Student: How does a binder grip a site made mostly of loops, where greasy side chains lie among aspartates and exposed backbone? The target is a Fusarium protein, possibly a single domain, listed as "Chromosome 4, complete genome".

Its sequence is: MPPRVPTEEDFSPLKSTLPHTLHFPDPPESTTTFLILFHGLGDHDVPYAGFAKNLNLPGVLGISVRGTSVLPAALMGTDVPGYHFGDDLTVDPNTGDIADDSGFEKARKLVMEKLITEVLIEKCGWEMRDIMFFGFGQGGSLALGLAAALDTTSRVTDVTEGENTTAAGNKTFKGLISLGGPLPQSMVSTVTNRRKSRTSVLVCQLDEDAVDAVKQEFDDVKVVQWKRRQLSMPIDRDEVLPLMQFFADKLRNEF

The starting nanobody is: AVQLQASGGGFVQPGGSLRLSCAASGFTFSIFSMGWFRQAPGKEREFVSAIQWGAGITYYADSVKGRFTISRDNSKNTVYLQMNSLRAEDTATYYCAALPPFETRWREQGYWGQGTQVTVSS

Folding the sequences together gives this model.
Amino acid sequence: MPPRVPTEEDFSPLKSTLPHTLHFPDPPESTTTFLILFHGLGDHDVPYAGFAKNLNLPGVLGISVRGTSVLPAALMGTDVPGYHFGDDLTVDPNTGDIADDSGFEKARKLVMEKLITEVLIEKCGWEMRDIMFFGFGQGGSLALGLAAALDTTSRVTDVTEGENTTAAGNKTFKGLISLGGPLPQSMVSTVTNRRKSRTSVLVCQLDEDAVDAVKQEFDDVKVVQWKRRQLSMPIDRDEVLPLMQFFADKLRNEF
Amino acid sequence: AVQLQASGGGFVQPGGSLRLSCAASGFTFSIFSMGWFRQAPGKEREFVSAIQWGAGITYYADSVKGRFTISRDNSKNTVYLQMNSLRAEDTATYYCAALPPFETRWREQGYWGQGTQVTVSS
Repeated sequence: MPPRVPTEEDFSPLKSTLPHTLHFPDPPESTTTFLILFHGLGDHDVPYAGFAKNLNLPGVLGISVRGTSVLPAALMGTDVPGYHFGDDLTVDPNTGDIADDSGFEKARKLVMEKLITEVLIEKCGWEMRDIMFFGFGQGGSLALGLAAALDTTSRVTDVTEGENTTAAGNKTFKGLISLGGPLPQSMVSTVTNRRKSRTSVLVCQLDEDAVDAVKQEFDDVKVVQWKRRQLSMPIDRDEVLPLMQFFADKLRNEF
Repeated sequence: AVQLQASGGGFVQPGGSLRLSCAASGFTFSIFSMGWFRQAPGKEREFVSAIQWGAGITYYADSVKGRFTISRDNSKNTVYLQMNSLRAEDTATYYCAALPPFETRWREQGYWGQGTQVTVSS
């Protein structure tokens, strides 16, 4: 089925199951690529649609997804709830940190099955190589995990030598950025001698051990460290520029 | 500016008790998580206890569970650590830390006080 530009109505089945905020390129008919955005712990989708708008990448339809788990307003001490993508919210007893990986199965199922497969691929005719991700904190971890899990199917189905003489048939995403989110081991295949994912990855503000873990699962990893040590969304042009350049390079290579 | 002033340390014999306090200013105390960490000479800083913002859920390192109690008084912008049944291995400089809302990592995202010395020796 040839791809067609999605409309807001195409996403309407997701309103209750995977709430989101869209940012269409101008004009919407220029759409050639999708940027799915995952916010950090306790945040929500609207500001990340704003981030997609501020990036202003040509031909990119931004899809900012709301976290699949709720942090009630009373728990947060605020007037409004926050959201997160984990199956749970746990504290690492050794560090006192909120755990990087408490599972992402609910988010994975909804994003892969409902948003990507049902709407973008089956309804609108696109492919996984038309999709990029951006994620902050645990949202970055989710993005890495989705890409890492994608290659597991290709490795399992390679049982006949005569039919699969090349690796060119493996599915990849166009690219992803993880800002501060390490690779979640719960989403990594345990298959021995597994092939690395060919999805292009930029990781930003990860420590050396976290970067090494990503490089064990991905062939093409760009590493960015800001001068500022504090982890947040970017606050100036120097911090945004390498992120924009990564996405722009992926878009230019498709033209 | 965020300020954290820890106090209440001192010398105590094994089996004794101390109560640490940490007075905070420069931020909205009630929406931050507060924590205690400690560092013995020649060792890396280790997690002791934390109390979350909001509902005030508490967490403890295994080595102190059952002996230490963390609490907070939002009206005084103060977090406390009640340390009972002290042992020689509890000897360390104790640091108060504050973690902004929605942040997850104390080392990379937290604010830190200067610390107070606790010495447990016969």

Tutor: It has to cover nonpolar surface while compensating any polar groups it takes out of water. Numbering sequentially along each chain, the binder's CDR2 starts against target Leu75, Met76 and Val91, while CDR3 reaches Leu41, Gly96 to Asp100, and Leu231. All structures and outcomes here are computed predictions, untested by experiment.

Student: What happens with Thr104 to Met plus Trp106 to Tyr, both in CDR3?

Tutor: The variant ranks about level with the start, which remains the parent. Met104 keeps threonine's contacts with target Leu41 and Ile98, including the backbone hydrogen bond to Ile98. Tyr106 still touches target Gly96 but lacks tryptophan's hydrogen bond to its backbone. The pose also shifts, so neither mutation can be judged separately.

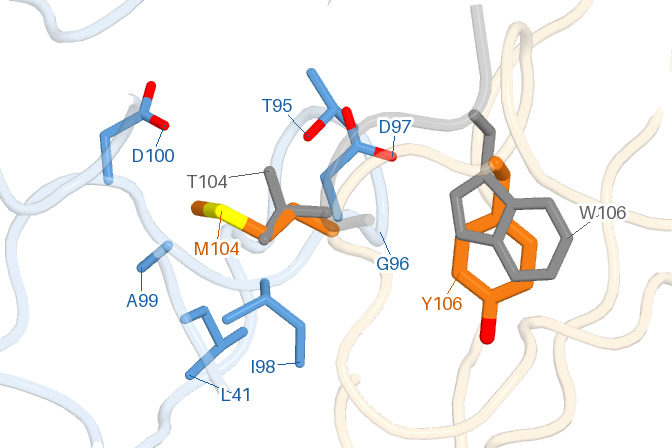
Thr104 to Met and Trp106 to Tyr near target Leu41, Gly96 and Ile98, with old side chains gray, new ones orange and target residues blue. Dashes in these pictures mark polar contacts in a single prediction; the text follows the consensus of the predictions, so the two can differ.

Student: And Tyr59 to Phe in CDR2, with Trp106 to Asn?

Tutor: That pair ranks far lower. In the parent, Tyr59 rests against target Val91, and Trp106 covers Gly96 and Asp97. The variant cannot be placed reliably, so its contacts are unknown. Losing the large indole ring is a plausible cause, but the mutations are not separated.

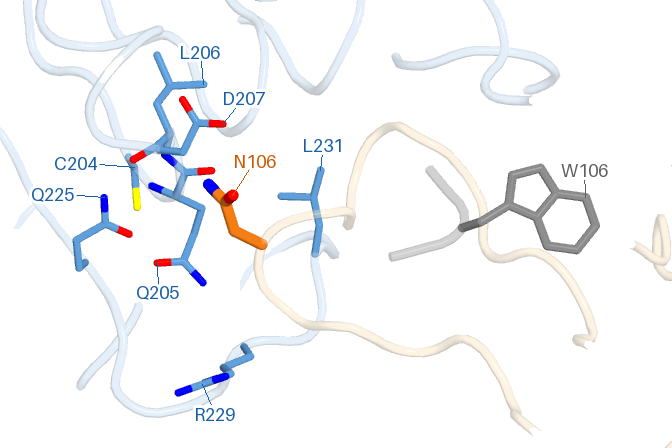
Trp106 to Asn, with the variant laid onto the parent's pose and target Asp207, Arg229 and Leu231 drawn.

Student: What about Arg105 to Ser in CDR3?

Tutor: It is predicted to weaken binding. Arg105 lies against target Asp97 and forms a salt bridge with Asp100. The variant's position is uncertain, but short, neutral serine presumably cannot replace that charge pairing.

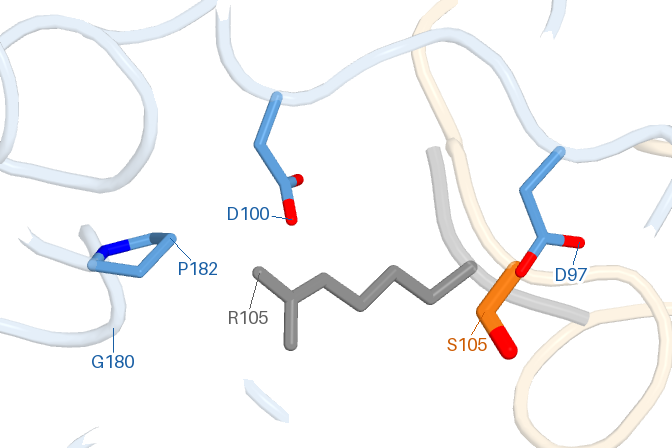
Arg105 to Ser beside target Asp97 and Asp100.

Student: How does Trp106 to Phe fare alone?

Tutor: It is far inferior by the score, and no dependable pose emerges. Phenylalanine is smaller and lacks the ring NH that bonds to target Gly96. That bond may not be the whole explanation, since the tyrosine variant loses it too and holds level, albeit alongside another mutation.

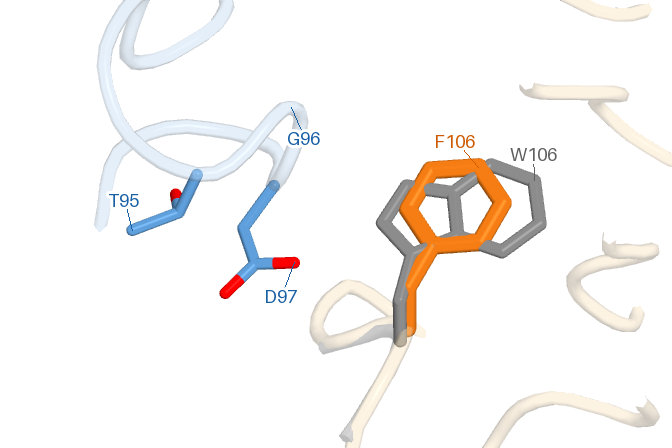
Trp106 to Phe beside target Thr95, Gly96 and Asp97.

Student: Suppose Trp106 to Phe comes with Glu108 to Ala, also in CDR3?

Tutor: This ranks lower than the parent. Glu108 only brushes target Arg229, Gln230 and Leu231, so alanine has little contact to lose, while tryptophan's hold on Gly96 is again given up. Without a trustworthy pose, alanine's role stays unclear.

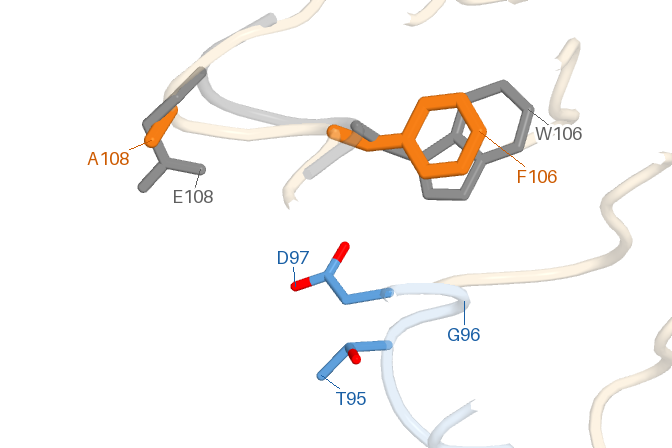
Trp106 to Phe and Glu108 to Ala, with target Thr95, Gly96 and Asp97.

Student: What does Phe102 to Glu do in CDR3?

Tutor: Predicted binding weakens. The parent's ring sits against target Gly42 and Met76, whereas the variant has no settled placement. Glutamate probably pays to shed water there, and nearby target Asp43 may repel it.

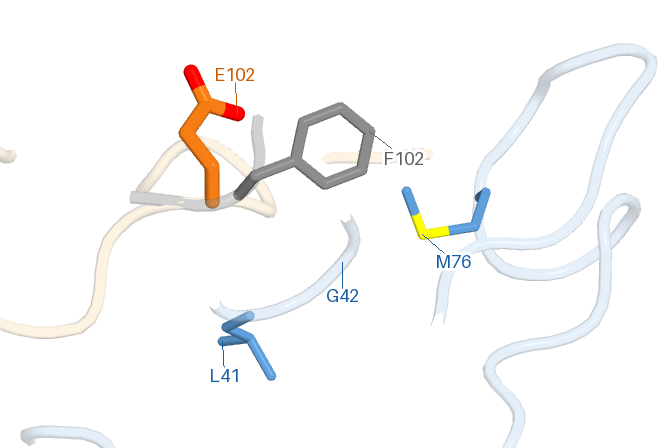
Phe102 to Glu near target Leu41, Gly42 and Met76.

Student: And next door, Glu103 to Thr?

Tutor: It ranks higher and becomes the parent. Glutamate hardly reaches target Leu231, but threonine settles against it. Binder Phe102 also gains contact with target Gly40, and Tyr111 with Gln230. A small, uncharged side chain bearing a methyl group seems a better neighbor for leucine.

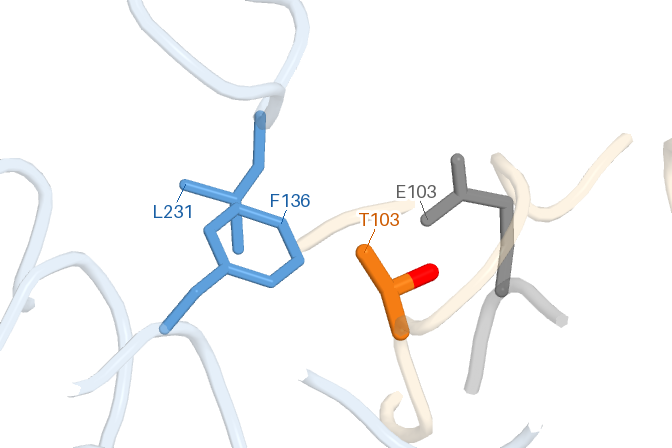
Glu103 to Thr beside target Phe136 and Leu231.

Student: On that parent, what about Arg105 to Glu?

Tutor: The variant ranks far lower. Arginine's salt bridge to target Asp100 is no longer possible, and no reliable pose remains. The likely reason is repulsion, with a carboxylate now where it would face both Asp97 and Asp100.

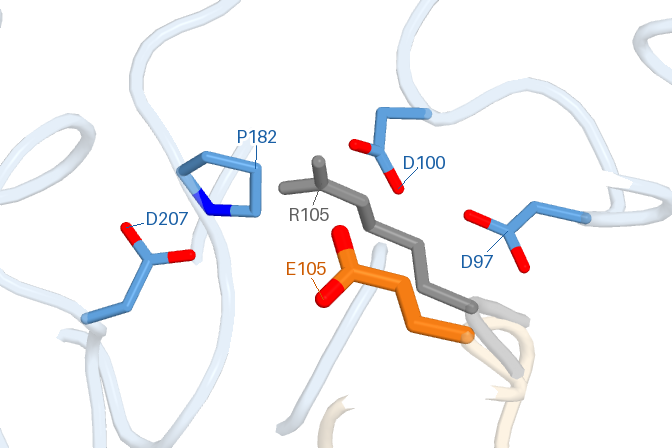
Arg105 to Glu near target Asp97, Asp100 and Asp207.

Student: How about Gln52 to Phe in CDR2?

Tutor: It is predicted to strengthen binding greatly and is carried forward. Glutamine only grazes target Ile98, while phenylalanine presses against both Val91 and Ile98. Neighboring binder Trp53 also picks up target Leu41, Leu71 and Leu75. The ring appears to complete a hydrophobic cluster, shielding greasy surface on both partners from water.

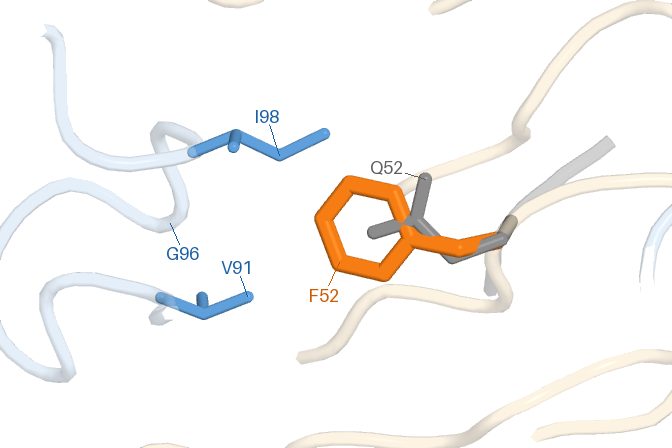
Gln52 to Phe beside target Val91 and Ile98.

Student: What comes of Thr104 to Tyr?

Tutor: It is inferior by the score. Tyrosine retains the contacts with target Leu41 and Ile98, including the backbone bond, and adds Asp100, Gly137 and Gln138. However, binder Trp53 loses Leu41, and Arg105 loses a hydrogen bond it makes in this parent to the backbone of target Gly180. The bulky ring may disturb its neighbors, so more contact need not mean a better fit.

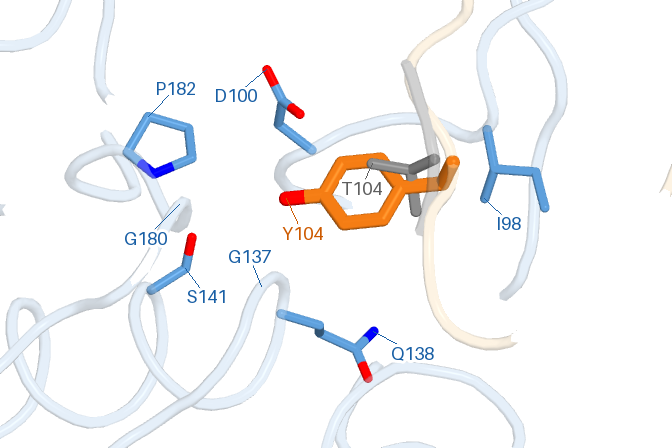
Thr104 to Tyr among target Ile98, Asp100, Gly137 and Gln138.

Student: And Ile31 to Met in CDR1, with Gln109 to Asn in CDR3?

Tutor: The pair is superior by the score, and both mutations join the parent. Ile31 skims target Thr78, while Met31 has no consistent partner. Asn109 touches target Leu231 just as glutamine does, and binder Thr103's contact with Leu231, which varies between predictions, reappears. These small differences neither explain the gain nor show which mutation supplies it.

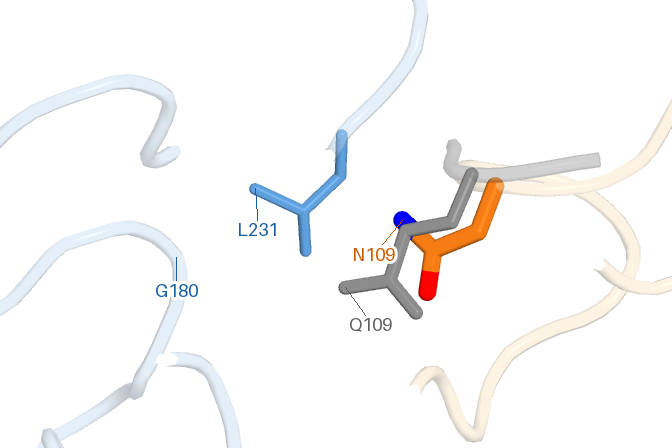
Gln109 to Asn near target Gly180 and Leu231.

Student: What about Gly54 to Tyr in CDR2, with Trp106 to Phe?

Tutor: Together they rank far lower. Tyr54 touches target Met76 and Leu89 but gives up glycine's backbone hydrogen bond with Met76. Phe106 loses the bond to target Gly96, and binder Trp53 parts from Leu71, Leu89 and Ile98. Both loops suffer, though Phe106 is costly alone in the starting design, so Tyr54's share is unknown.

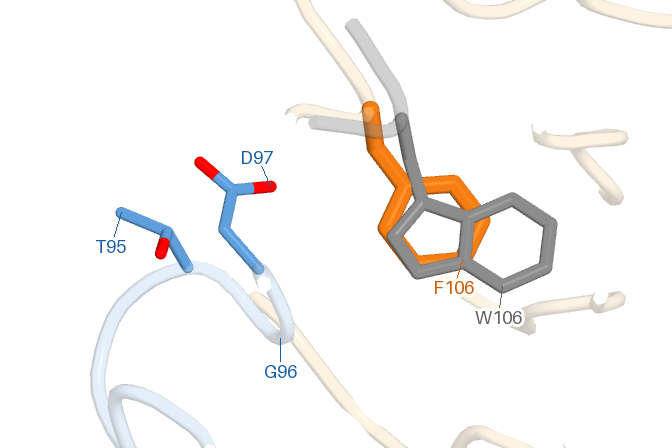
Trp106 to Phe near target Thr95, Gly96 and Asp97.

Student: How does Arg105 to Tyr compare?

Tutor: It ranks lower. Tyrosine lies against target Asp97 and Asp100 and hydrogen bonds to the latter, but the salt bridge and the bond to Gly180 disappear. A neutral donor seems an incomplete substitute for positive charge here.

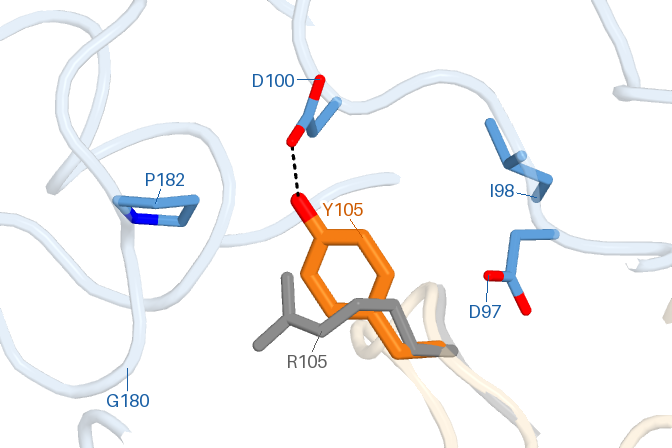
Arg105 to Tyr beside target Asp97, Asp100 and Gly180.

Student: And Phe102 to Met with Arg105 to Leu?

Tutor: That is predicted to weaken binding sharply. Met102 keeps target Gly40 and Asp43 and gains Leu41, but loses Gly42 and Phe136. Leu105 touches Asp97 with none of arginine's polar bonds, and binder Asn109 leaves Leu231. The lost charge fits the other results at 105, though either mutation could contribute.

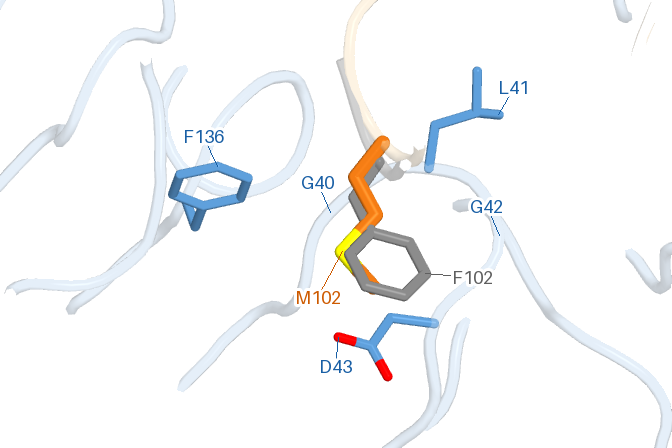
Phe102 to Met near target Gly40, Gly42, Asp43 and Phe136.

Student: What happens with Thr103 to Gly and Trp106 to Phe?

Tutor: By the score, the variant is far inferior. Glycine gives up threonine's contacts with target Phe136 and Leu231, and Phe106 again lacks the bond to Gly96. Binder Phe102 also loses Gly40 and Phe136. Glycine may loosen the loop, but its effect is not isolated.

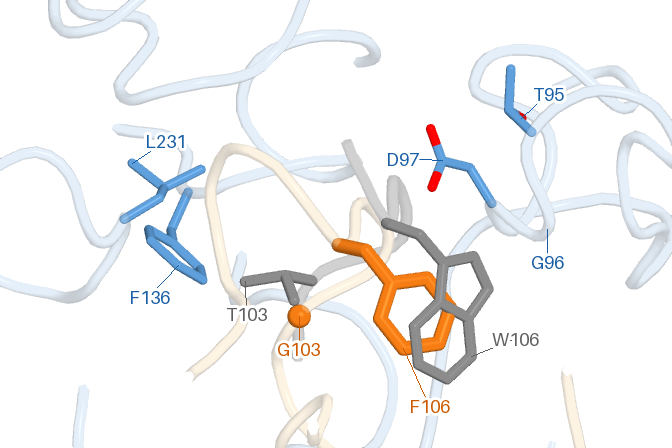
Thr103 to Gly and Trp106 to Phe, with target Gly96, Asp97, Phe136 and Leu231.

Student: What about Tyr111 to His in CDR3?

Tutor: The ranking is essentially unchanged, and the parent stays. Histidine still leans on target Gln230 but lacks tyrosine's hydrogen bond to it, suggesting that this bond adds little.

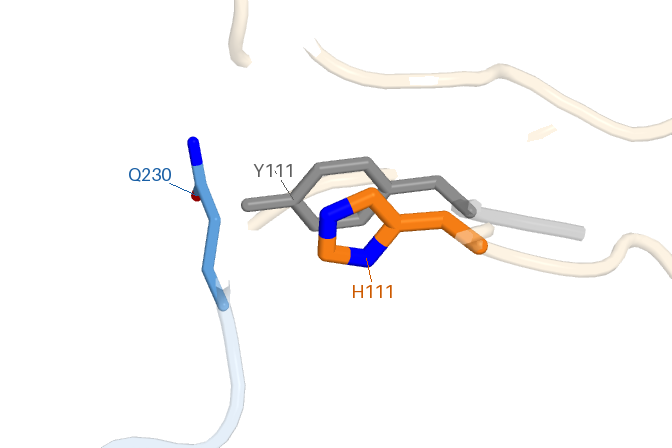
Tyr111 to His beside target Gln230.

Student: And Tyr59 to Arg?

Tutor: It ranks about the same, so tyrosine is retained. Both side chains touch target Val91, although binder Ala55 loses contact with Leu75 in the variant. Arginine's hydrocarbon stem may stand in for the ring.

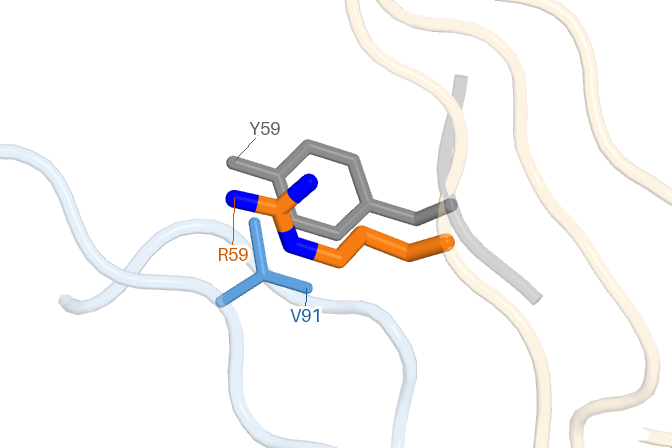
Tyr59 to Arg beside target Val91.

Student: Which design comes out best overall?

Tutor: The one carrying Ile31 to Met, Gln52 to Phe, Glu103 to Thr and Gln109 to Asn. It ranks far higher than the start, and its interface is predicted with confidence.

Its sequence is: AVQLQASGGGFVQPGGSLRLSCAASGFTFSMFSMGWFRQAPGKEREFVSAIFWGAGITYYADSVKGRFTISRDNSKNTVYLQMNSLRAEDTATYYCAALPPFTTRWRENGYWGQGTQVTVSS

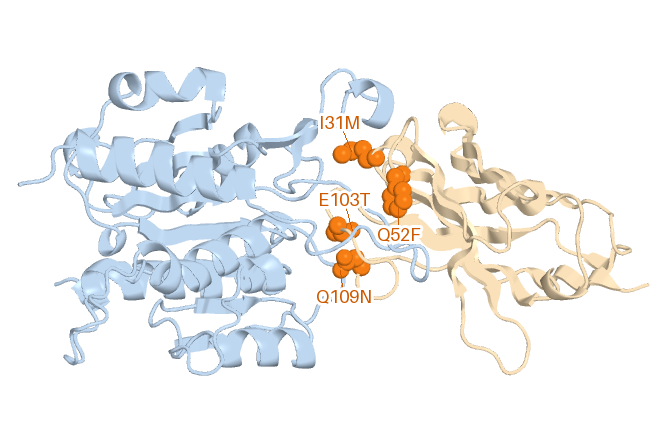
The whole final complex, with the target pale blue, the binder pale orange and side chains that differ from the start as orange spheres.

Student: So what does this target want from a binder?

Tutor: The predictions favor hydrophobic coverage from CDR2 and well-placed polar bonds from CDR3. In CDR2, that means Phe52 against target Val91 and Ile98, with Trp53 among the nearby leucines. In CDR3, they favor Phe102 over the target's Gly40 to Asp43 loop, small uncharged Thr103 against Leu231, and a residue at 104 that pairs with the backbone of Ile98 without a bulky ring. Arg105 supplies positive charge to target Asp100, while Trp106 covers Gly96 and donates a hydrogen bond to it.

Binder positions 59 and 111 look more tolerant, on limited evidence. The choices to avoid, by these predictions, are glutamate at 102, 103 or 105, neutral replacements for Arg105, tyrosine at 104 and phenylalanine at 106.